# Interface edits in a minibinder against a Cylindrospermum antitoxin

The binder covered a largely helical face of an addiction module antitoxin from Cylindrospermum, along with the edge of an adjoining strand. This surface combined a strip of hydrophobic side chains with charged residues around its border.

Target sequence: MKLVWSPTSKRHLVAIKEYLVDRNPKTAESVILAIQSSAKALKKTPFIGRPGRVEGTRELVIQKTSFIVVYSVTERVEILAVIHSSRMWPDSFST

Starting design, a 93-residue minibinder: EEEEEEEEEDELEIEILIAALRFLSYLKKNGLRELYKEFMKVFRSGDLEAIIKRAIELTKQLPDEEYKREFYQQFIRLASRYLRRRRRRRRAQ

Modelled complex:
């Protein structure tokens, strides 16, 4: 199964590295590597992430980081976004 | 084949980014401030070709022979992959 990165997800990686490199290039390296490694693992286990909040997507929490990979599974795995977990989570739906 | 080329292109871009970040980390950790500042300028440009070329040049100035060899080999391999993709694109035009 193939893995591709959307233009949006690539822009997210650039933003993440720019934010982190100014603080600590070692941290930036570790985070980008963790994101890449986790995304590559989806080629073999594409359904390990949870169903995403956007219909037709899945979400993979990147261990040891605050980032989440949003992706889709069709004939290939496509990385749609890489986002900070605190931005994306309402804790619950209103009743 | 277009899907394989797309995947290889995405992978190469991310690998260059990671290698560049690892190089920045090494330069900072070892107090190589002038090399760090110089490479950071090119890194921020986002120009992958310039990043690779500059990294190769700056590795020659490293004080530790083992790290010099390791970084040089890493960036040479990335440069080879980058050049092969540019040759493929030029032939397709």
């Amino acid at each position: 199964m193939k893995l591709v990165w959307s233009p949006t997800s690539k822009r997210h990686l650039v933003a993440i590295k720019e934010y982190l490199v100014d603080r600590n290039p070692k941290t930036a390296e570790s985070v980008i590597l963790a994101i890449q490694s986790s995304a590559k693992a989806l080629k073999k286990t594409p359904f390990i992430g949870r169903p995403g909040r956007v219909e037709g997507t899945r979400e993979l929490v990147i261990q040891k980081t605050s980032f989440i990979v949003v992706y889709s599974v069709t004939e290939r795995v496509e990385i749609l976004a890489v986002i900070h977990s605190s931005r994306m989570w309402p804790d619950s739906f209103s009743t | 084949e277009e899907e394989e080329e797309e995947e290889e292109e995405d992978e190469l871009e991310i690998e260059i980014l990671i290698a560049a970040l690892r190089f920045l980390s090494y330069l900072k950790k070892n107090g190589l401030r002038e090399l760090y500042k110089e490479f950071m300028k090119v890194f921020r440009s986002g120009d992958l070709e310039a990043i690779i070329k500059r990294a190769i040049e700056l590795t020659k100035q490293l004080p530790d022979e083992e790290y010099k060899r390791e970084f040089y080999q890493q960036f040479i391999r990335l440069a080879s992959r980058y050049l092969r993709r540019r040759r493929r694109r030029r032939r397709a035009q």

All structures and binding changes described here came from computation, not from observation.

The binder's first helix ran along the site. Its acidic N-terminal stretch met the target's Lys2, Trp5, Lys10, Lys43 and Arg76. Further along, binder Ile14, Ile18 and Leu21 covered the hydrophobic strip, and binder Leu24, Ser25 and Lys28 surrounded target Pro25. The second helix reached target Lys17, Val21, Asp22 and Pro25. Each mutant was made from, and compared with, the best design up to that point, called the working design.

## Ser25Arg and Lys28Met

All told, the Ser25Arg/Lys28Met mutant was predicted to bind the target far more weakly. In the first helix, Arg25 kept serine's contacts with target Pro25 and Lys26 and gained a salt bridge to target Glu29, but it brought a positive charge close to Lys26. Met28 lay against the proline as lysine had, while binder Leu24 lost touch with it. Repulsion and crowding may have contributed, although neither edit was tested alone.

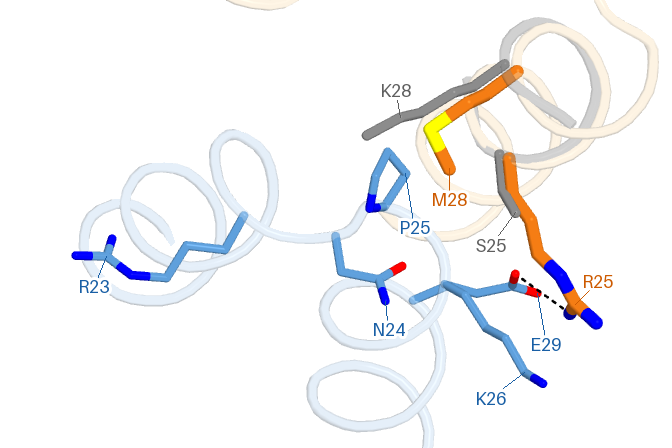
Ser25Arg and Lys28Met near target Pro25, Lys26 and Glu29, with old side chains in gray, new ones in orange and target residues in blue. Dashes in these pictures mark polar contacts in a single prediction; a bond that most other predictions lack is treated as absent in the text.

## Lys28Arg

Introduced into this binder, Lys28Arg was a roughly neutral change for predicted binding. Arginine preserved the charge and the contact with target Pro25, and added a hydrogen bond to the backbone of target Arg23. At the rim of the site, such a bond may do little more than replace one to water.

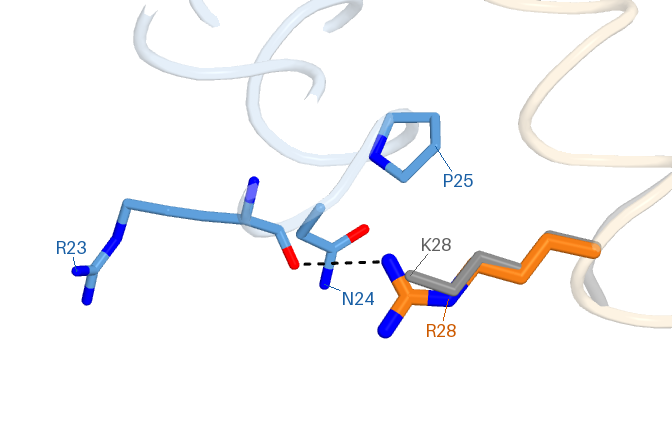
Lys28Arg beside target Arg23, Asn24 and Pro25.

## Arg22Ala

What Arg22Ala did to computed binding was leave it about as it was. Arginine had rested against target Glu29 from the first helix, and alanine still touched that residue. The long, charged side chain therefore seemed dispensable, at least when replaced by a small residue that favors helices.

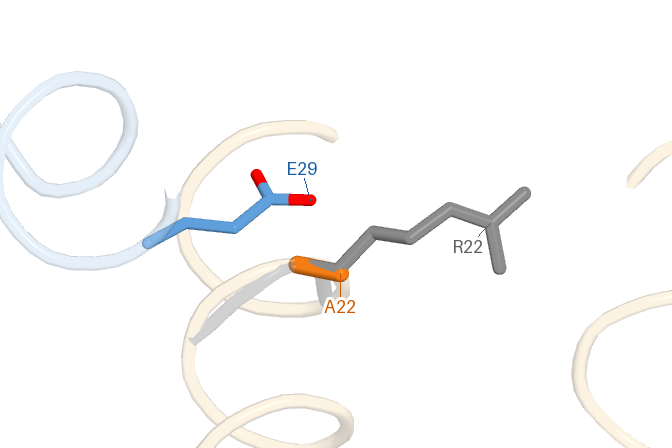
Arg22Ala opposite target Glu29.

## Glu13Tyr

The Glu13Tyr mutant was expected to bind about as well as the working design. A salt bridge to target Lys10 gave way to a ring that only grazed target Lys10 and Val14. Elsewhere, binder Glu7 gained a hydrogen bond to the backbone of target Leu3. Either the salt bridge contributed little or small adjustments offset its loss.

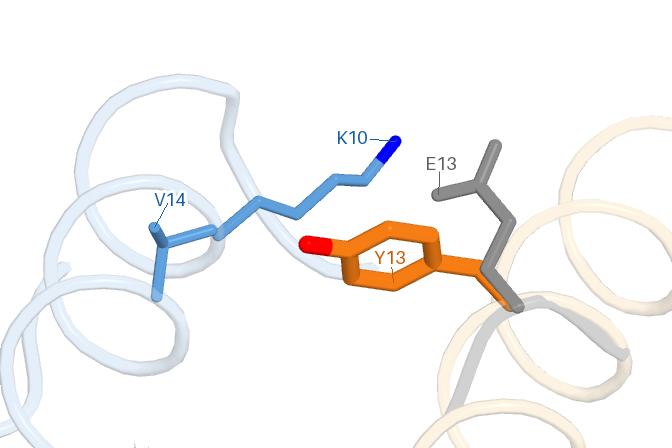
Glu13Tyr near target Lys10 and Val14.

## Leu24Phe

Leu24Phe was a large setback for predicted binding. Leucine had contacted target Pro25, and phenylalanine reached both Pro25 and Val21, while binder Leu17 and Lys28 also gained contacts. These additions did not explain the result, though a rigid ring may have fitted the space less well than leucine.

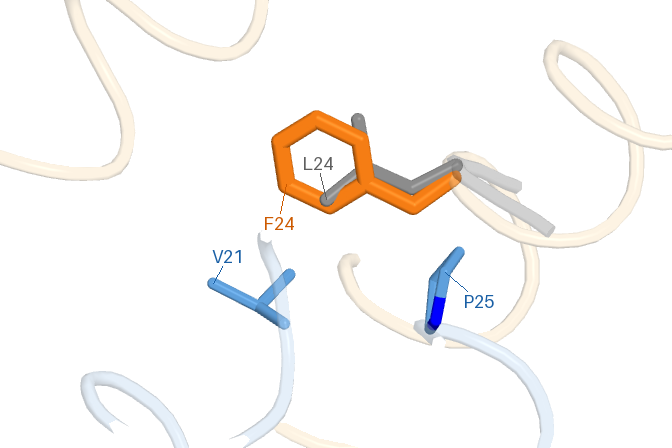
Leu24Phe next to target Val21 and Pro25.

## Ile18Tyr and Leu21Met

What Ile18Tyr and Leu21Met did together was sharply weaken modelled binding. Both sat at the center of the interface, where Ile18 had covered target Ile32, Leu33 and Gln36, and Leu21 had fitted among target Val21, Ala28, Glu29 and Ile32. The mutant could not be placed reliably on the target. A bulky ring and a more flexible chain plausibly disturbed a close fit, but their effects could not be separated.

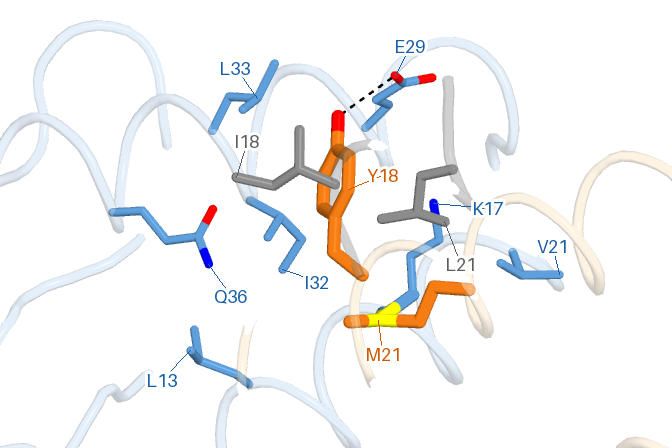
Ile18Tyr and Leu21Met over target Val21, Glu29, Ile32, Leu33 and Gln36.

## Arg22Val

All told, the Arg22Val mutant bound far more weakly in the prediction. Valine still touched target Glu29, and binder Ser25 gained hydrogen bonds, although binder Glu7 lost contact with target Lys2. Because alanine had been tolerated, losing the charge was an unlikely cause. Valine branches at its beta carbon, which suits a helix poorly and may have strained this one.

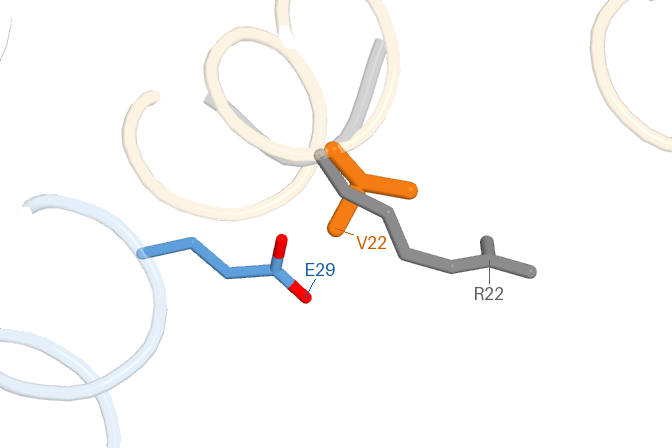
Arg22Val facing target Glu29.

## Glu6Leu and Leu17Asn

Introduced together, Glu6Leu and Leu17Asn were about neutral for computed binding. Near the start of the first helix, Glu6 had touched target Val4 and formed a salt bridge with target Arg76; leucine made no lasting contact, but binder Glu3 took over the bridge. Asn17 hydrogen-bonded to target Lys17, which Leu17 had only brushed, while binder Glu13 lost its bridge to target Lys10. Gains and losses may have balanced.

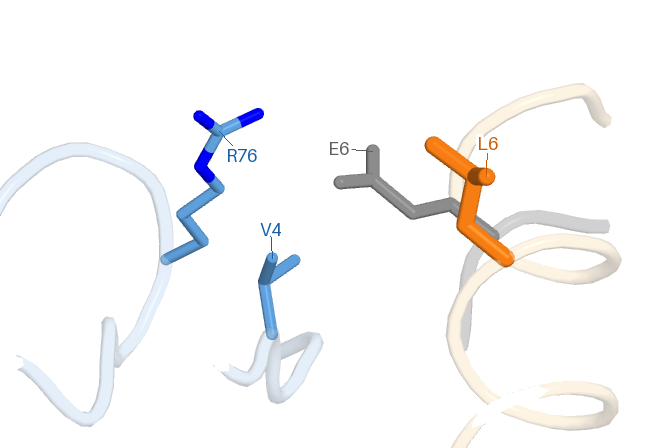
Glu6Leu near target Val4 and Arg76.

## Ser25Leu and Lys28Ile

The effect of Ser25Leu with Lys28Ile was to weaken predicted binding greatly. Both original residues had contacted target Pro25, and the mutant had no dependable bound structure. Larger or branched hydrophobic groups may have suited this polar rim poorly, though either edit could have been responsible.

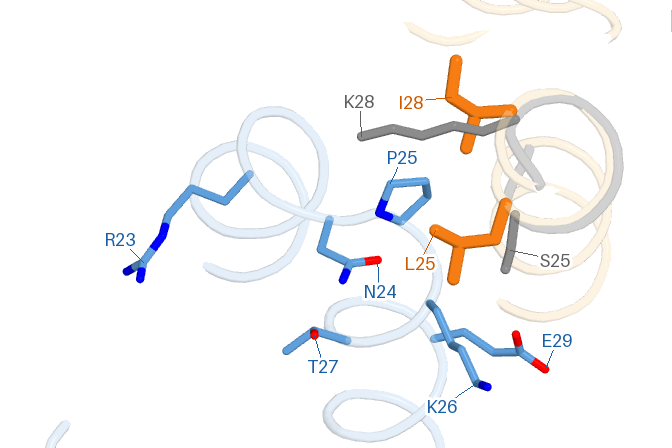
Ser25Leu and Lys28Ile, laid onto the working design's pose, near target Pro25, Lys26 and Glu29.

## Arg22Ile

The Arg22Ile mutant was computed to bind far more weakly. Its position on the target was uncertain, so the fate of the contact with target Glu29 was unknown. Isoleucine shares valine's beta branch, which supported the inference that this shape was unfavorable here.

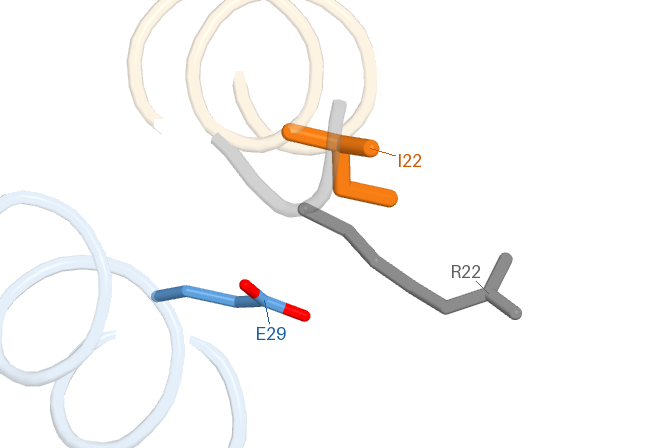
Arg22Ile with target Glu29.

## Ser25Asp

Introduced into this binder, Ser25Asp made little difference to predicted binding. Aspartate retained the contacts with target Pro25 and Lys26 but placed a negative charge near target Glu29. Its short side chain apparently fitted, and the nearby lysine may have offset the repulsion.

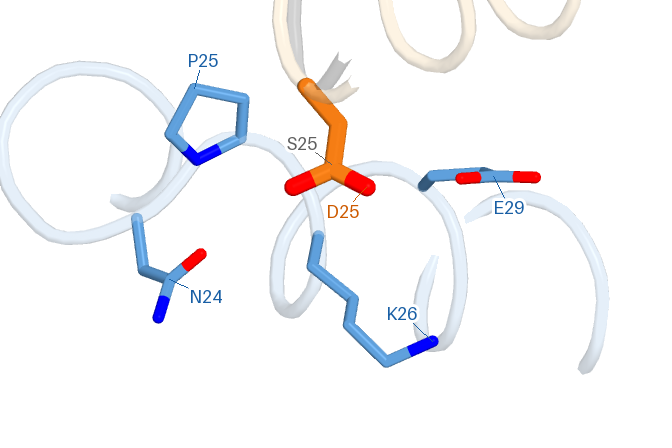
Ser25Asp among target Pro25, Lys26 and Glu29.

## Glu6Asp and Ser25Val

What Glu6Asp and Ser25Val did to modelled binding was weaken it substantially, and no trustworthy complex emerged. Aspartate shortened the side chain that had reached target Arg76, and valine put a beta branch beside target Pro25. The earlier tolerance of leucine at binder position 6 made valine the likelier cause, without proving it.

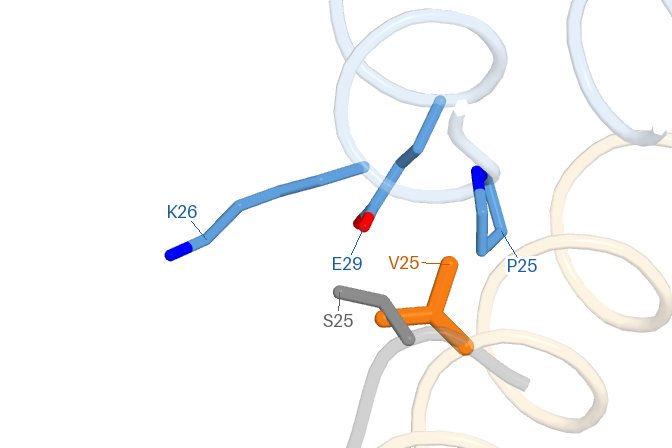
Ser25Val beside target Pro25, Lys26 and Glu29.

## Glu15Ile and Arg22Tyr

All told, the Glu15Ile/Arg22Tyr mutant was predicted to bind much more weakly. Glu15 had made only marginal contact with target Gln36, and Arg22 had lain against target Glu29. Both edits replaced charged residues in the first helix with bulky, largely nonpolar ones. Without a reliable pose, contacts could not explain the loss.

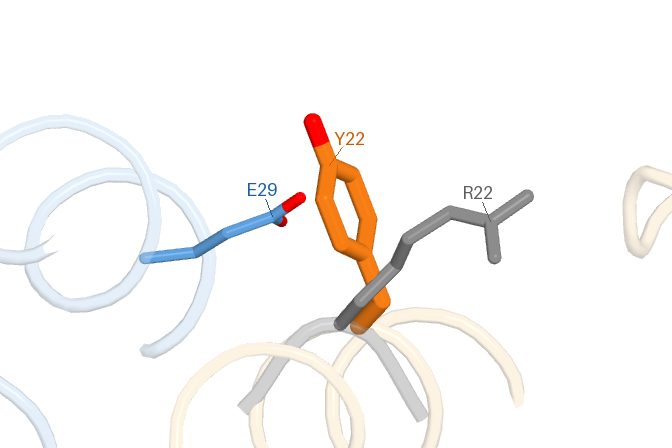
Arg22Tyr, laid onto the working design's pose, opposite target Glu29.

## Asp10Gln

Introduced into this binder, Asp10Gln was an improvement for predicted binding. Like aspartate, glutamine lay against target Trp5 and hydrogen-bonded to its backbone. It gave up the salt bridge to target Lys10, and binder Glu6 lost its contacts with target Val4 and Arg76, so the gain did not reflect added contacts. A neutral amide may have been easier to bury against the strand, and glutamine also favors a helix more than aspartate does. This mutant became the working design.

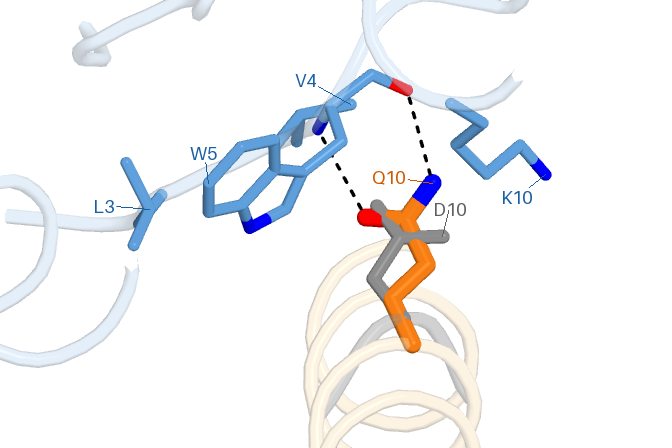
Asp10Gln alongside target Leu3, Val4, Trp5 and Lys10.

## Leu24Lys and Met40Gln

What Leu24Lys and Met40Gln did to expected binding was weaken it severely. Leu24 had covered target Pro25, and Met40, in the second helix, had covered target Val21. The mutant's placement was unreliable, but polar replacements would plausibly shield these hydrophobic neighbors less well. Neither edit was isolated.

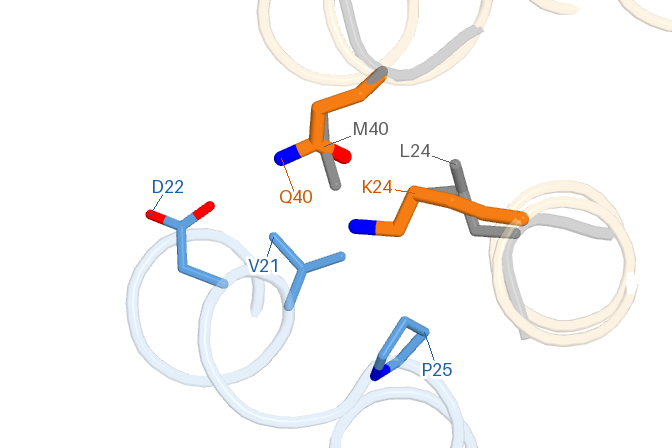
Leu24Lys and Met40Gln, laid onto the working design's pose, near target Val21, Asp22 and Pro25.

## Gln10Val and Leu24Tyr

The Gln10Val/Leu24Tyr mutant bound far more weakly in the model. Valine touched target Trp5 and Lys10, but its side chain could not supply the hydrogen bond to the Trp5 backbone. Tyrosine reached target Val21 as well as Pro25, as phenylalanine had. Binder Tyr36 lost contact with that proline, and binder Glu11 lost a salt bridge to target Lys40. Either edit could have accounted for the decline.

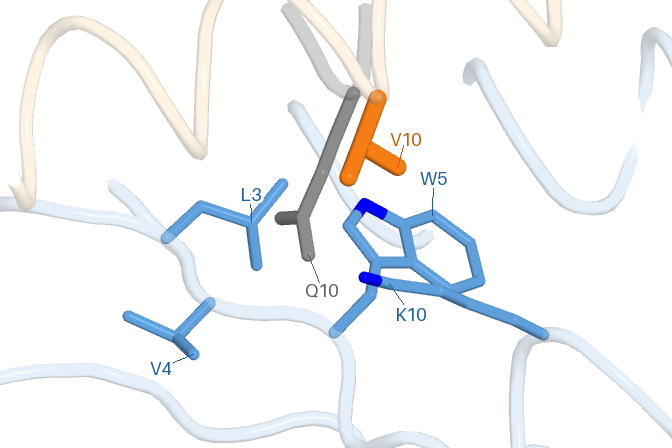
Gln10Val alongside target Val4, Trp5 and Lys10.

## Leu17Met and Ser25Ala

Introduced together, Leu17Met and Ser25Ala improved predicted binding. Methionine kept leucine's contact with target Lys17 and extended to Ile32 in the target's hydrophobic strip. Alanine preserved the contacts with target Pro25 and Lys26, while binder Glu4 lost its salt bridge to target Lys2. Better packing and a steadier helix were both plausible causes, and neither edit could be credited alone. Both were carried forward.

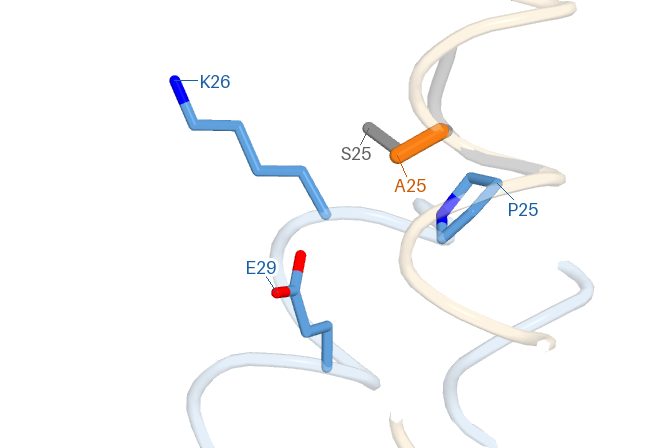
Ser25Ala beside target Pro25, Lys26 and Glu29.

## The final design and the target's preferences

The best design overall carried Asp10Gln, Leu17Met and Ser25Ala. It was predicted to bind better than the starting design, with a confidently modelled interface.

Final sequence: EEEEEEEEEQELEIEIMIAALRFLAYLKKNGLRELYKEFMKVFRSGDLEAIIKRAIELTKQLPDEEYKREFYQQFIRLASRYLRRRRRRRRAQ

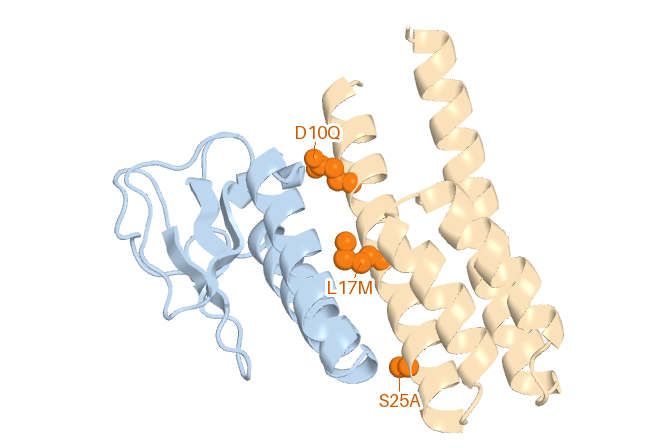
The whole final complex, with the target in pale blue, the binder in pale orange and side chains that differ from the start as orange spheres.

The predictions favored a helix that laid aliphatic side chains along the target's hydrophobic strip. Binder Ile14, Ile18 and Leu21 formed this core, covering target Trp5, Leu13, Val21, Ile32 and Leu33, with Met17 alongside. Leu24 covered target Pro25, and binder Met40 and Phe43 met target Val21. Ile14 and Phe43 were never edited, so their roles rested on the modelled contacts alone.

At binder position 10, the predictions favored glutamine, a neutral side chain able to hydrogen-bond to the backbone of target Trp5. Position 25 appeared to need a small residue, with alanine, serine and aspartate all accommodated. Position 22 accepted arginine or alanine, and position 28 lysine or arginine. Binder Glu3, Glu7, Glu11 and Arg44 complemented the target's charged border, although several peripheral salt bridges were lost in mutants with no predicted penalty.

The predictions argued most directly against beta-branched residues at binder position 22 and phenylalanine at position 24. Paired edits also cautioned against large or branched residues at position 25, reshaping the core at positions 18 and 21, and polar residues at positions 24 and 40. Overall, they favored a close, helix-compatible fit over simply adding contacts.